Mutational analysis of a minibinder against peptide chain release factor 1

The target was bacterial peptide chain release factor 1, possibly a single domain of it. Its site comprised a helical surface and an extended strand near the C-terminus. All structures and outcomes were computed, so every effect on binding is a prediction.

Target sequence: MNLDIVTKRLKIISDLQEELNGVRAAYQESLENDPAYQELQEEASKFRESSKDKKIQVTSNQTMKAMADQMKELKTEITENKDILGQELADYYKESGSMEITDEDGNVKRIVFSVKLING

Starting binder, the initial lead: SDDADEKTATSFEMWEKDGKTYMTFTFSDGTTLTAEVIKDDDGNAVAVADPEYNPDNPSLRLVGLSVEMPEDGDDIIVRFWFRKQ

Structure prediction before any mutation:
């Protein structure tokens, strides 16, 4: 029913998507840095010792695993909030008759209801 | 292959008659789908197609709901998934 609850739900999803994008970007930067170590052989011969490679390998593995876990958790949270949003949007339309929502940034969003028919 | 027909609703209405709650989708091709909304033991909405309003598809059952928010669009797509039983 409440426009306020739908607006808050949209904000939650937007904030989670921004956080996911940030973690995804950091993950991509970590991946891109690995090829750079192959190209630093002449400057980083001191740093290509097993301890540097091992430290980078250990840190990258632990950091990448933590980021992968965080991405999985955020994706799950986004899905859960989208499921809730769907029900809230249907209730909002039932009570208001409106298919338009203004988000916190002033952007007008249009609700589009569709049906998918699954065999079996 | 699993072919799923998708129709975009031009309107969506929840309404009540004789103590029952219904949802009706009107599609761009002029057809409609009406289902009775019931709640399962957990309070989740479950919908079953009403044979009176859907004689050709009397066994449709709501099996899912999904929301898509295209990054560059102003649409929030609420998709209701029905399975034929």
């Amino acid at each position: 029913m409440n426009l306020d609850i739908v607006t808050k739900r949209l904000k939650i999803i937007s904030d989670l998507q921004e956080e996911l994008n940030g973690v995804r970007a950091a993950y991509q930067e970590s991946l891109e840095n690995d090829p750079a170590y192959q190209e630093l052989q002449e400057e980083a011969s001191k740093f290509r010792e097993s301890s540097k490679d091992k430290k980078i390998q250990v840190t990258s593995n632990q950091t990448m695993k933590a980021m992968a876990d965080q991405m999985k958790e955020l994706k799950t949270e986004i899905t859960e909030n989208k499921d809730i949003l769907g029900q809230e949007l249907a209730d909002y339309y039932k009570e208001s008759g409106s298919m338009e929502i203004t988000d916190e940034d002033g952007n007008v969003k249009r609700i589009v209801f569709s049906v998918k028919l699954i065999n079996g | 292959s699993d072919d799923a027909d998708e129709k975009t609703a031009t309107s969506f209405e929840m309404w009540e008659k004789d103590g029952k709650t219904y949802m009706t989708f009107t599609f761009s091709d002029g057809t409609t789908l009406t289902a009775e909304v019931i709640k399962d033991d957990d309070g989740n909405a479950v919908a079953v197609a009403d044979p009176e309003y859907n004689p050709d598809n009397p066994s449709l059952r709501l099996v899912g709901l999904s929301v898509e928010m295209p990054e560059d669009g102003d649409d929030i797509i609420v998709r209701f998934w029905f399975r034929k039983q």

(1) Leucine in place of Asp5, lysine in place of Glu6, glutamate in place of Phe12 and asparagine in place of Phe82 gave a candidate predicted to bind much more weakly. No reliable pose emerged. Phe12 had packed against target Tyr93 and Phe113, and Phe82 against target Val115, so polar replacements probably suited these hydrophobic surfaces poorly.

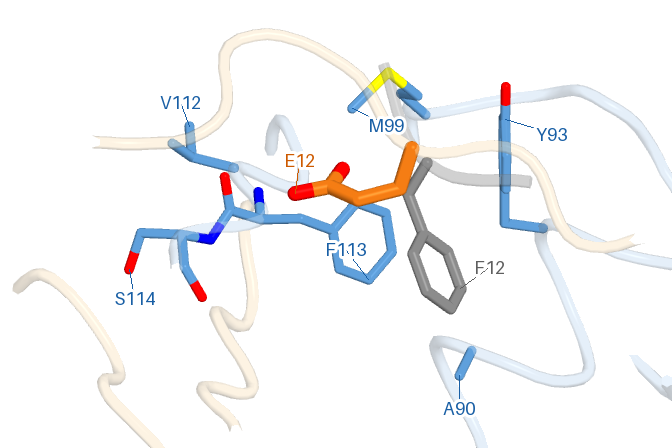
Glutamate in place of Phe12 near target Tyr93 and Phe113, overlaid on the earlier pose, with the old side chain gray, the new one orange and target residues blue. Only one of the repeated predictions is pictured each time, with dashes for its possible hydrogen bonds; the text counts only contacts that most of the models share.

(2) With glutamine in place of Asp3, arginine in place of Phe82 and isoleucine in place of Lys84, the binder was far inferior by the score. Its position was uncertain. Placing a charge beside target Val115 was a plausible cause, and might have disturbed the backbone hydrogen bonds from position 82 to target Lys116 and Ile118.

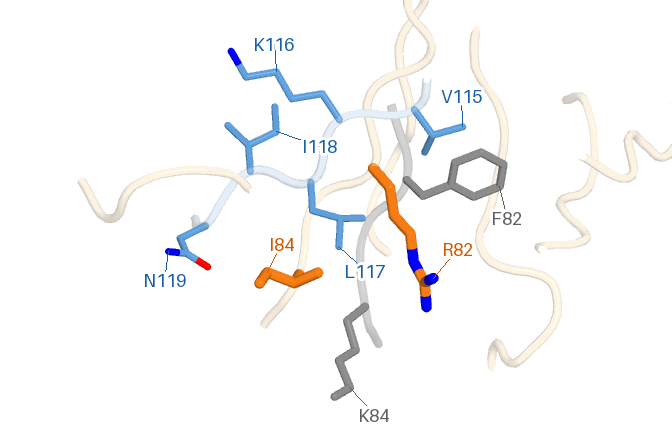
Arginine in place of Phe82 and isoleucine in place of Lys84, beside target Val115 through Asn119.

(3) Methionine in place of Phe12, isoleucine in place of Ala45 and arginine in place of Lys84 were predicted to tighten binding, and this candidate became the current lead. Met12, flexible but still hydrophobic, preserved the packing against target Tyr93 and Phe113. Ile45 reached target Gln87, where alanine had made no stable contact. Arg84 kept the backbone bond to target Ile118 and added a hydrogen bond to target Asn119. Their individual contributions were unresolved.

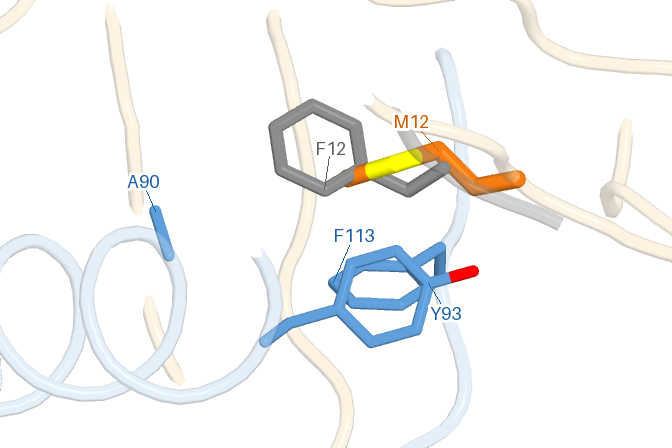
Methionine in place of Phe12, with target Ala90, Tyr93 and Phe113.

(4) A candidate with arginine in place of Lys7, glutamate in place of Thr8, aspartate in place of Glu13 and arginine in place of Leu65 was superior by the score and became the current lead. Glu8 and Asp13, replacing residues with only marginal contact, formed salt bridges with target Arg110 and Lys94, respectively. Arg65 exchanged leucine's packing on target Gly86 for a salt bridge to target Asp83 and a hydrogen bond to target Gln87. Arg7 stayed paired with the backbone of target Val115. Complementary charges probably outweighed the few contacts lost, including that between Arg84 and target Asn119.

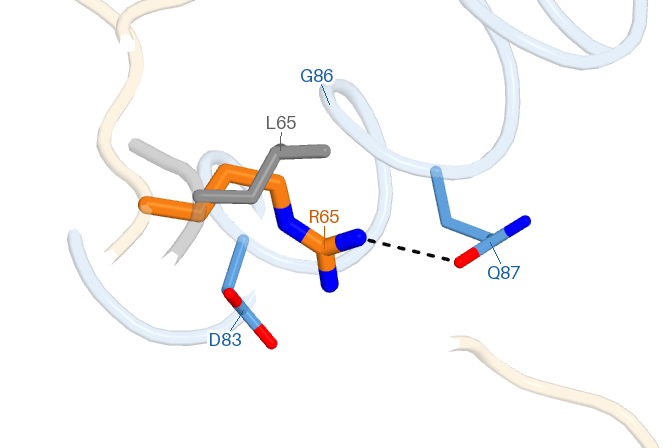
Arginine in place of Leu65, with target Asp83, Gly86 and Gln87.

(5) Arginine in place of Glu6, isoleucine in place of Val63, glutamate in place of Ile77 and threonine in place of Val78 greatly weakened predicted binding. Glu77 gained a hydrogen bond to target Ser114, but position 6 lost its own, along with its packing on target Lys116. Thr78 kept its backbone bonds yet no longer touched target Leu89, suggesting that a hydroxyl was a poor substitute for valine's methyl group.

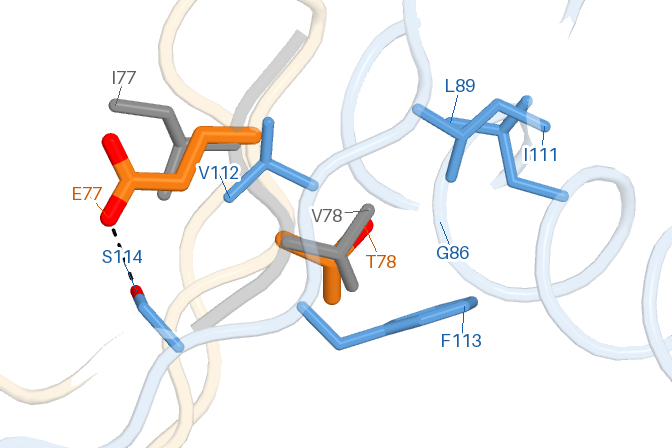
Threonine in place of Val78 and glutamate in place of Ile77, near target Leu89, Phe113 and Ser114.

(6) Glutamate in place of Asp5 and threonine in place of each of Ser66, Gly73 and Trp81 gave a binder predicted to bind more tightly, which became the current lead. Glu5 restored a backbone bond to target Leu117 that had faded since the starting design. Thr81 packed against target Lys116 and Ile118 as tryptophan had, so a large ring appeared unnecessary. Thr66 and Thr73 made no stable target contact, while Arg84 regained target Asn119. Threonine's preference for strands may have helped.

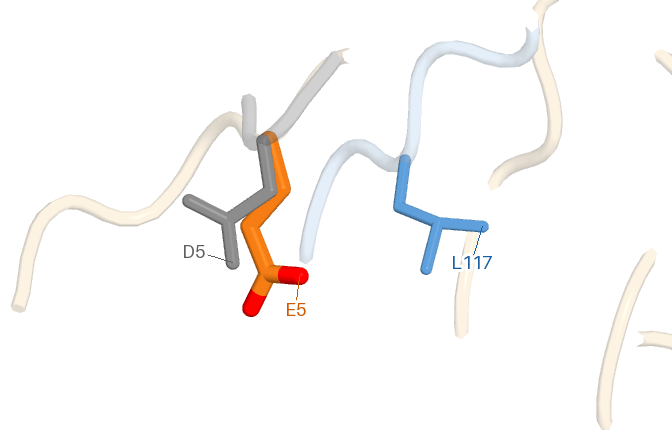
Glutamate in place of Asp5, beside target Leu117.

(7) With isoleucine in place of Asp2, tyrosine in place of both Ala9 and Phe82, and lysine in place of Arg84, the candidate was far inferior by the score. It could not be placed reliably. Ala9 had bonded to the backbone of target Phe113 and Phe82 had packed on target Val115, so added bulk or a hydroxyl might have disrupted strand pairing.

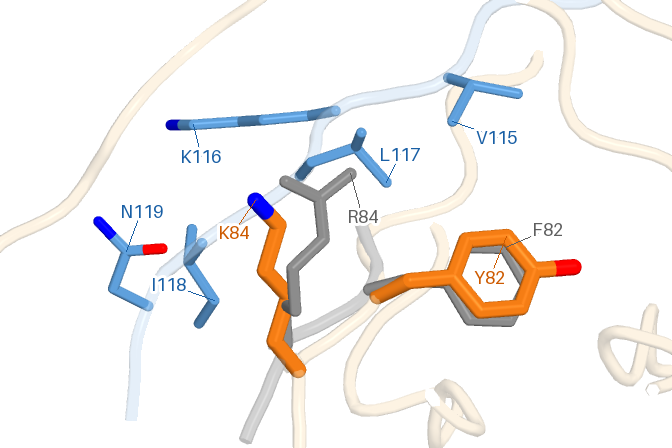
Tyrosine in place of Phe82 and lysine in place of Arg84, beside target Val115 through Asn119.

(8) Aspartate in place of Ala9, alanine in place of Met12, leucine in place of Phe25 and isoleucine in place of Leu60 sharply reduced predicted affinity. Ala12 was apparently too short to reproduce methionine's packing against target Ala90, Tyr93 and Phe113. Leu25 still met target Val115, but Asp9 and Glu5 lost their backbone bonds, suggesting that the binder's first strand had loosened.

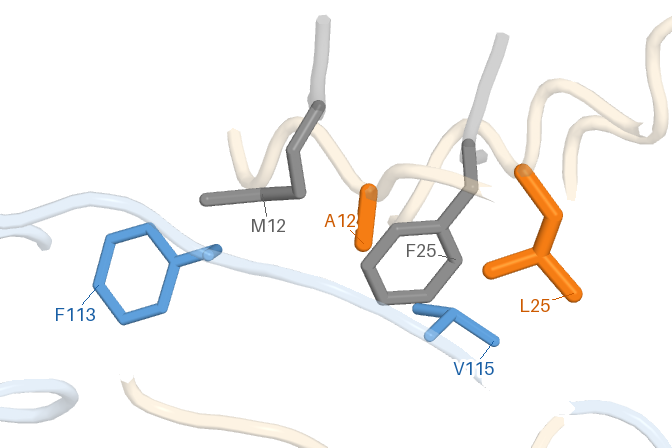
Alanine in place of Met12 and leucine in place of Phe25, near target Phe113 and Val115, with the old binder overlaid on the new pose.

(9) Asparagine in place of Asp2, alanine in place of Ser11 and lysine in place of Glu52 left predicted binding essentially unchanged, and the current lead was retained. All three positions were peripheral. Asp2 had only grazed target Asn119, position 11 brushed target Tyr93 and Met99 with either side chain, and position 52 had no stable contact.

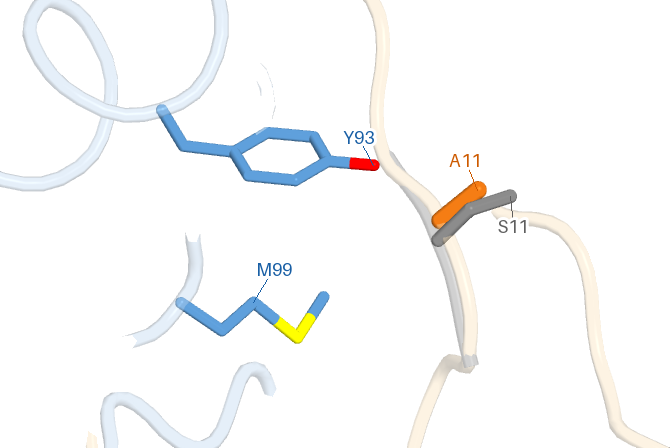
Alanine in place of Ser11, near target Tyr93 and Met99.

(10) A binder with leucine in place of both Asp2 and Phe25 and proline in place of Phe27 was predicted to bind far more weakly. Leu25 maintained contact with target Val115, whereas Pro27 lost it. Proline lacks a backbone hydrogen-bond donor and may have distorted the binder's sheet. The bonds from Glu5 to target Leu117 and from Glu8 to target Arg110 also disappeared.

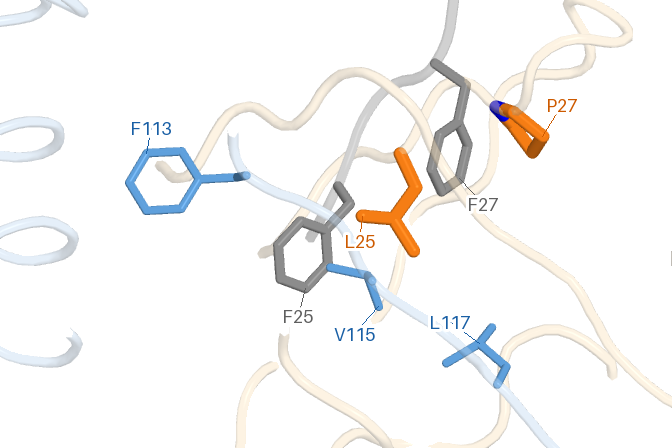
Leucine in place of Phe25 and proline in place of Phe27, near target Phe113, Val115 and Leu117.

(11) Tryptophan in place of Glu6, glutamate in place of Ala9, serine in place of Asp75 and isoleucine in place of Phe82 made the candidate markedly inferior by the score. Hydrophobic Ile82 kept its backbone bonds and packed on target Val115 and Leu117. However, Trp6 lost the hydrogen bond to target Ser114, Ser75 lost the salt bridge to target Arg110, and positions 5, 7 and 9 lost their backbone pairing. These losses seemed the likelier explanation.

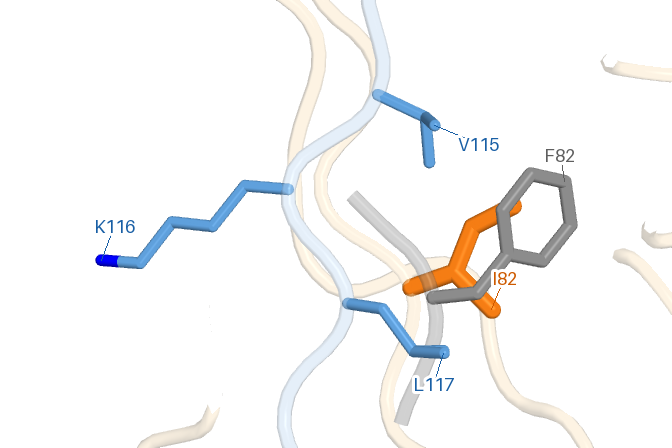
Isoleucine in place of Phe82, with target Val115, Lys116 and Leu117.

(12) With lysine in place of both Ile76 and Arg83 and asparagine in place of Arg79, predicted binding was much weaker. Modeling yielded no dependable pose. Ile76 had packed against target Leu10, Leu89 and Lys109, so lysine would probably have buried a positive charge among leucines and close to another positive charge.

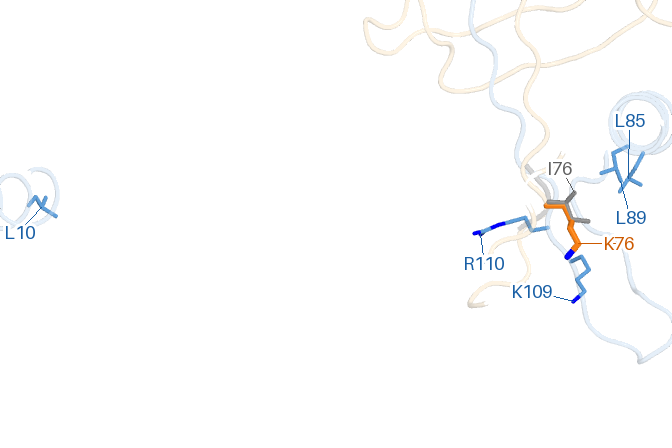
Lysine in place of Ile76, near target Leu10, Leu89 and Lys109.

(13) Valine in place of Thr10 and serine in place of both Met12 and Arg83 produced a far inferior binder by the score. Ser12 traded methionine's hydrophobic packing for a hydrogen bond to the backbone of target Phe113, and Ser83 largely lost touch with target Ile118 and Gly120. The first strand slipped by two residues, pairing Arg7 with target Leu117 and Ala9 with target Val115. Met12 may have helped hold the earlier register.

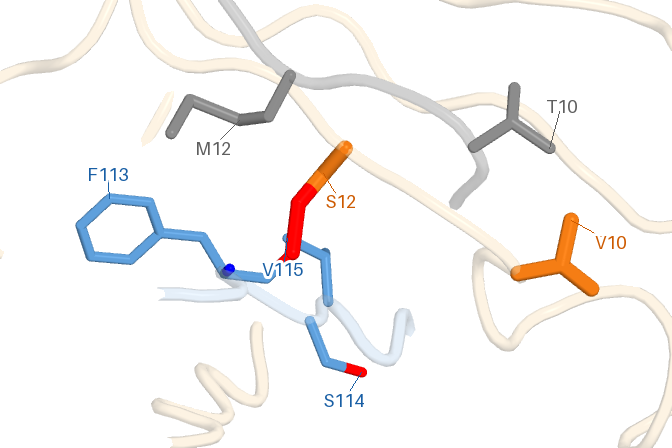
Serine in place of Met12 and valine in place of Thr10, near target Phe113 through Val115, with the old binder overlaid on the new pose.

(14) Valine in place of Ala9, leucine in place of Phe27, lysine in place of Arg65 and alanine in place of Phe80 were predicted to weaken binding substantially. Val9 and Ala80 kept their backbone bonds, but Ala80 no longer packed on target Phe113. Leu27 lost target Val115, and Lys65 lost the hydrogen bond to target Gln87. Strand pairing evidently needed side-chain support.

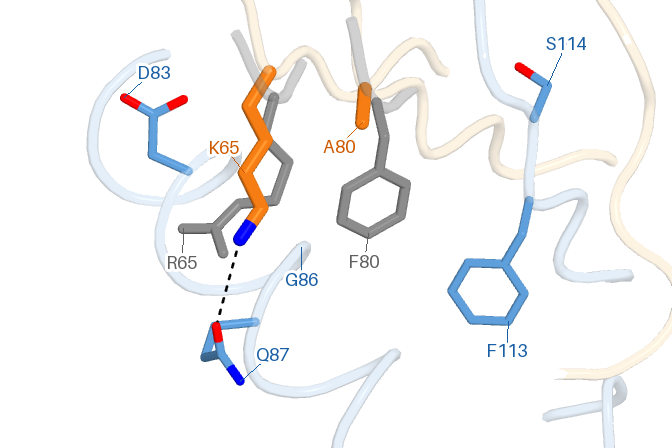
Alanine in place of Phe80 and lysine in place of Arg65, near target Gln87 and Phe113.

(15) A candidate with lysine in place of Phe25, alanine in place of Ile77 and glutamine in place of both Arg65 and Arg83 was greatly inferior by the score. Gln65 still hydrogen-bonded to target Gln87, but the binder shifted, and Glu5 and Arg7 lost their backbone pairing. Lys25 brought a charge against target Val115, and binder Lys39 approached target Lys94, both probably unfavorably.

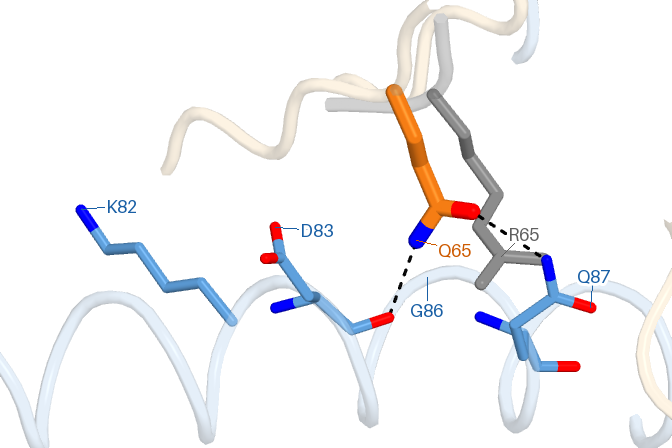
Glutamine in place of Arg65, with target Asp83, Gly86 and Gln87.

(16) Leucine in place of Glu6, histidine in place of Met12, valine in place of Ile45 and aspartate in place of Arg65 lowered predicted affinity considerably. Without a trustworthy pose, the cause remained uncertain. Leu6 could not reproduce the side-chain bond to target Ser114, His12 was polar for its hydrophobic site, and Asp65 might have repelled target Asp83.

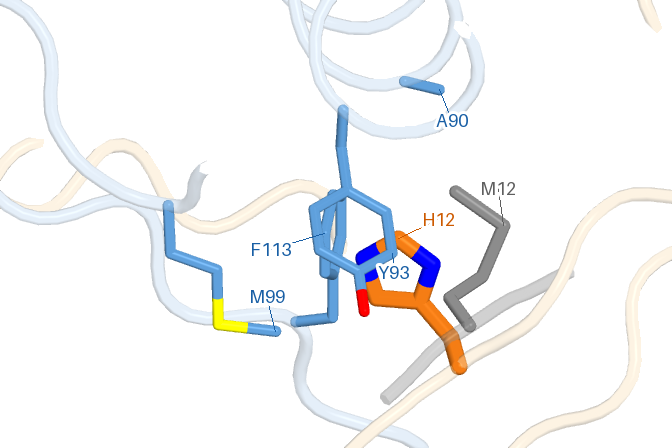
Histidine in place of Met12, near target Ala90, Tyr93 and Phe113, overlaid on the earlier pose.

(17) With threonine in place of Glu8, histidine in place of Val78 and aspartate in place of Phe82, the binder was predicted to bind far more weakly. No convincing complex was obtained. Thr8 removed a charge partner for target Arg110. His78 probably crowded the space beside target Gly86, Leu89 and Phe113, and Asp82 would have set a charge against target Val115.

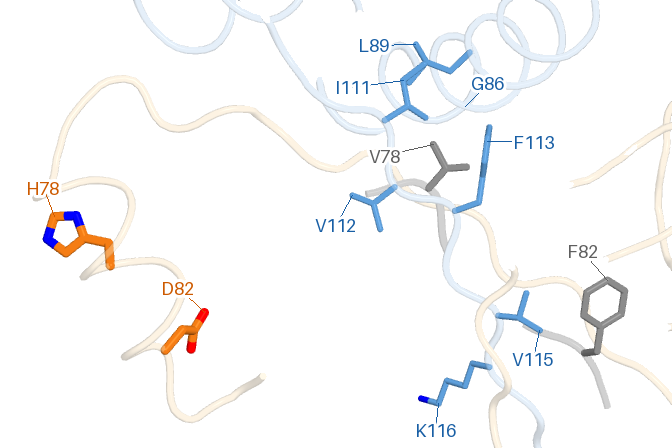
Histidine in place of Val78 and aspartate in place of Phe82, near target Leu89, Phe113 and Val115, overlaid on the earlier pose.

The best design was candidate 6, which also carried the mutations of candidates 3 and 4. It was predicted to bind much more tightly than the starting binder, with a confidently modeled interface.

Final sequence: SDDAEEREATSMDMWEKDGKTYMTFTFSDGTTLTAEVIKDDDGNIVAVADPEYNPDNPSLRLVGRTVEMPEDTDDIIVRFTFRRQ

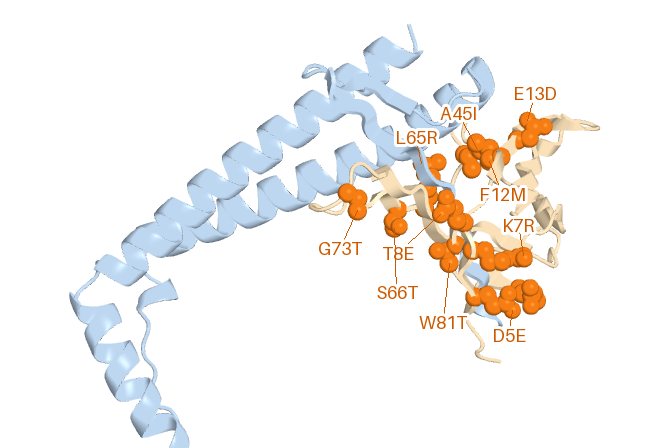
The final complex, with the target pale blue, the binder pale orange and side chains differing from the start as orange spheres.

Overall, the predictions favored a binder that paired with both edges of the target strand from Arg110 to Gly120, through binder positions 5 to 9 and 74 to 84. Hydrophobic side chains supported this pairing: Ile76 and Val78 against target Leu89, Met12 and Phe80 against target Phe113, and Phe25, Phe27 and Phe82 against target Val115. Around this core, the favored arrangement placed Glu8 and Asp75 opposite target Arg110, Asp13 opposite target Lys94, Glu6 by target Ser114, Arg65 by target Gln87 and Arg84 by target Asn119.

The predictions disfavored charged, polar or much smaller residues at the hydrophobic positions, proline within the sheet, larger residues at position 9 and loss of the partners for target Arg110. Because mutations were always combined, these preferences for individual positions remain inferences.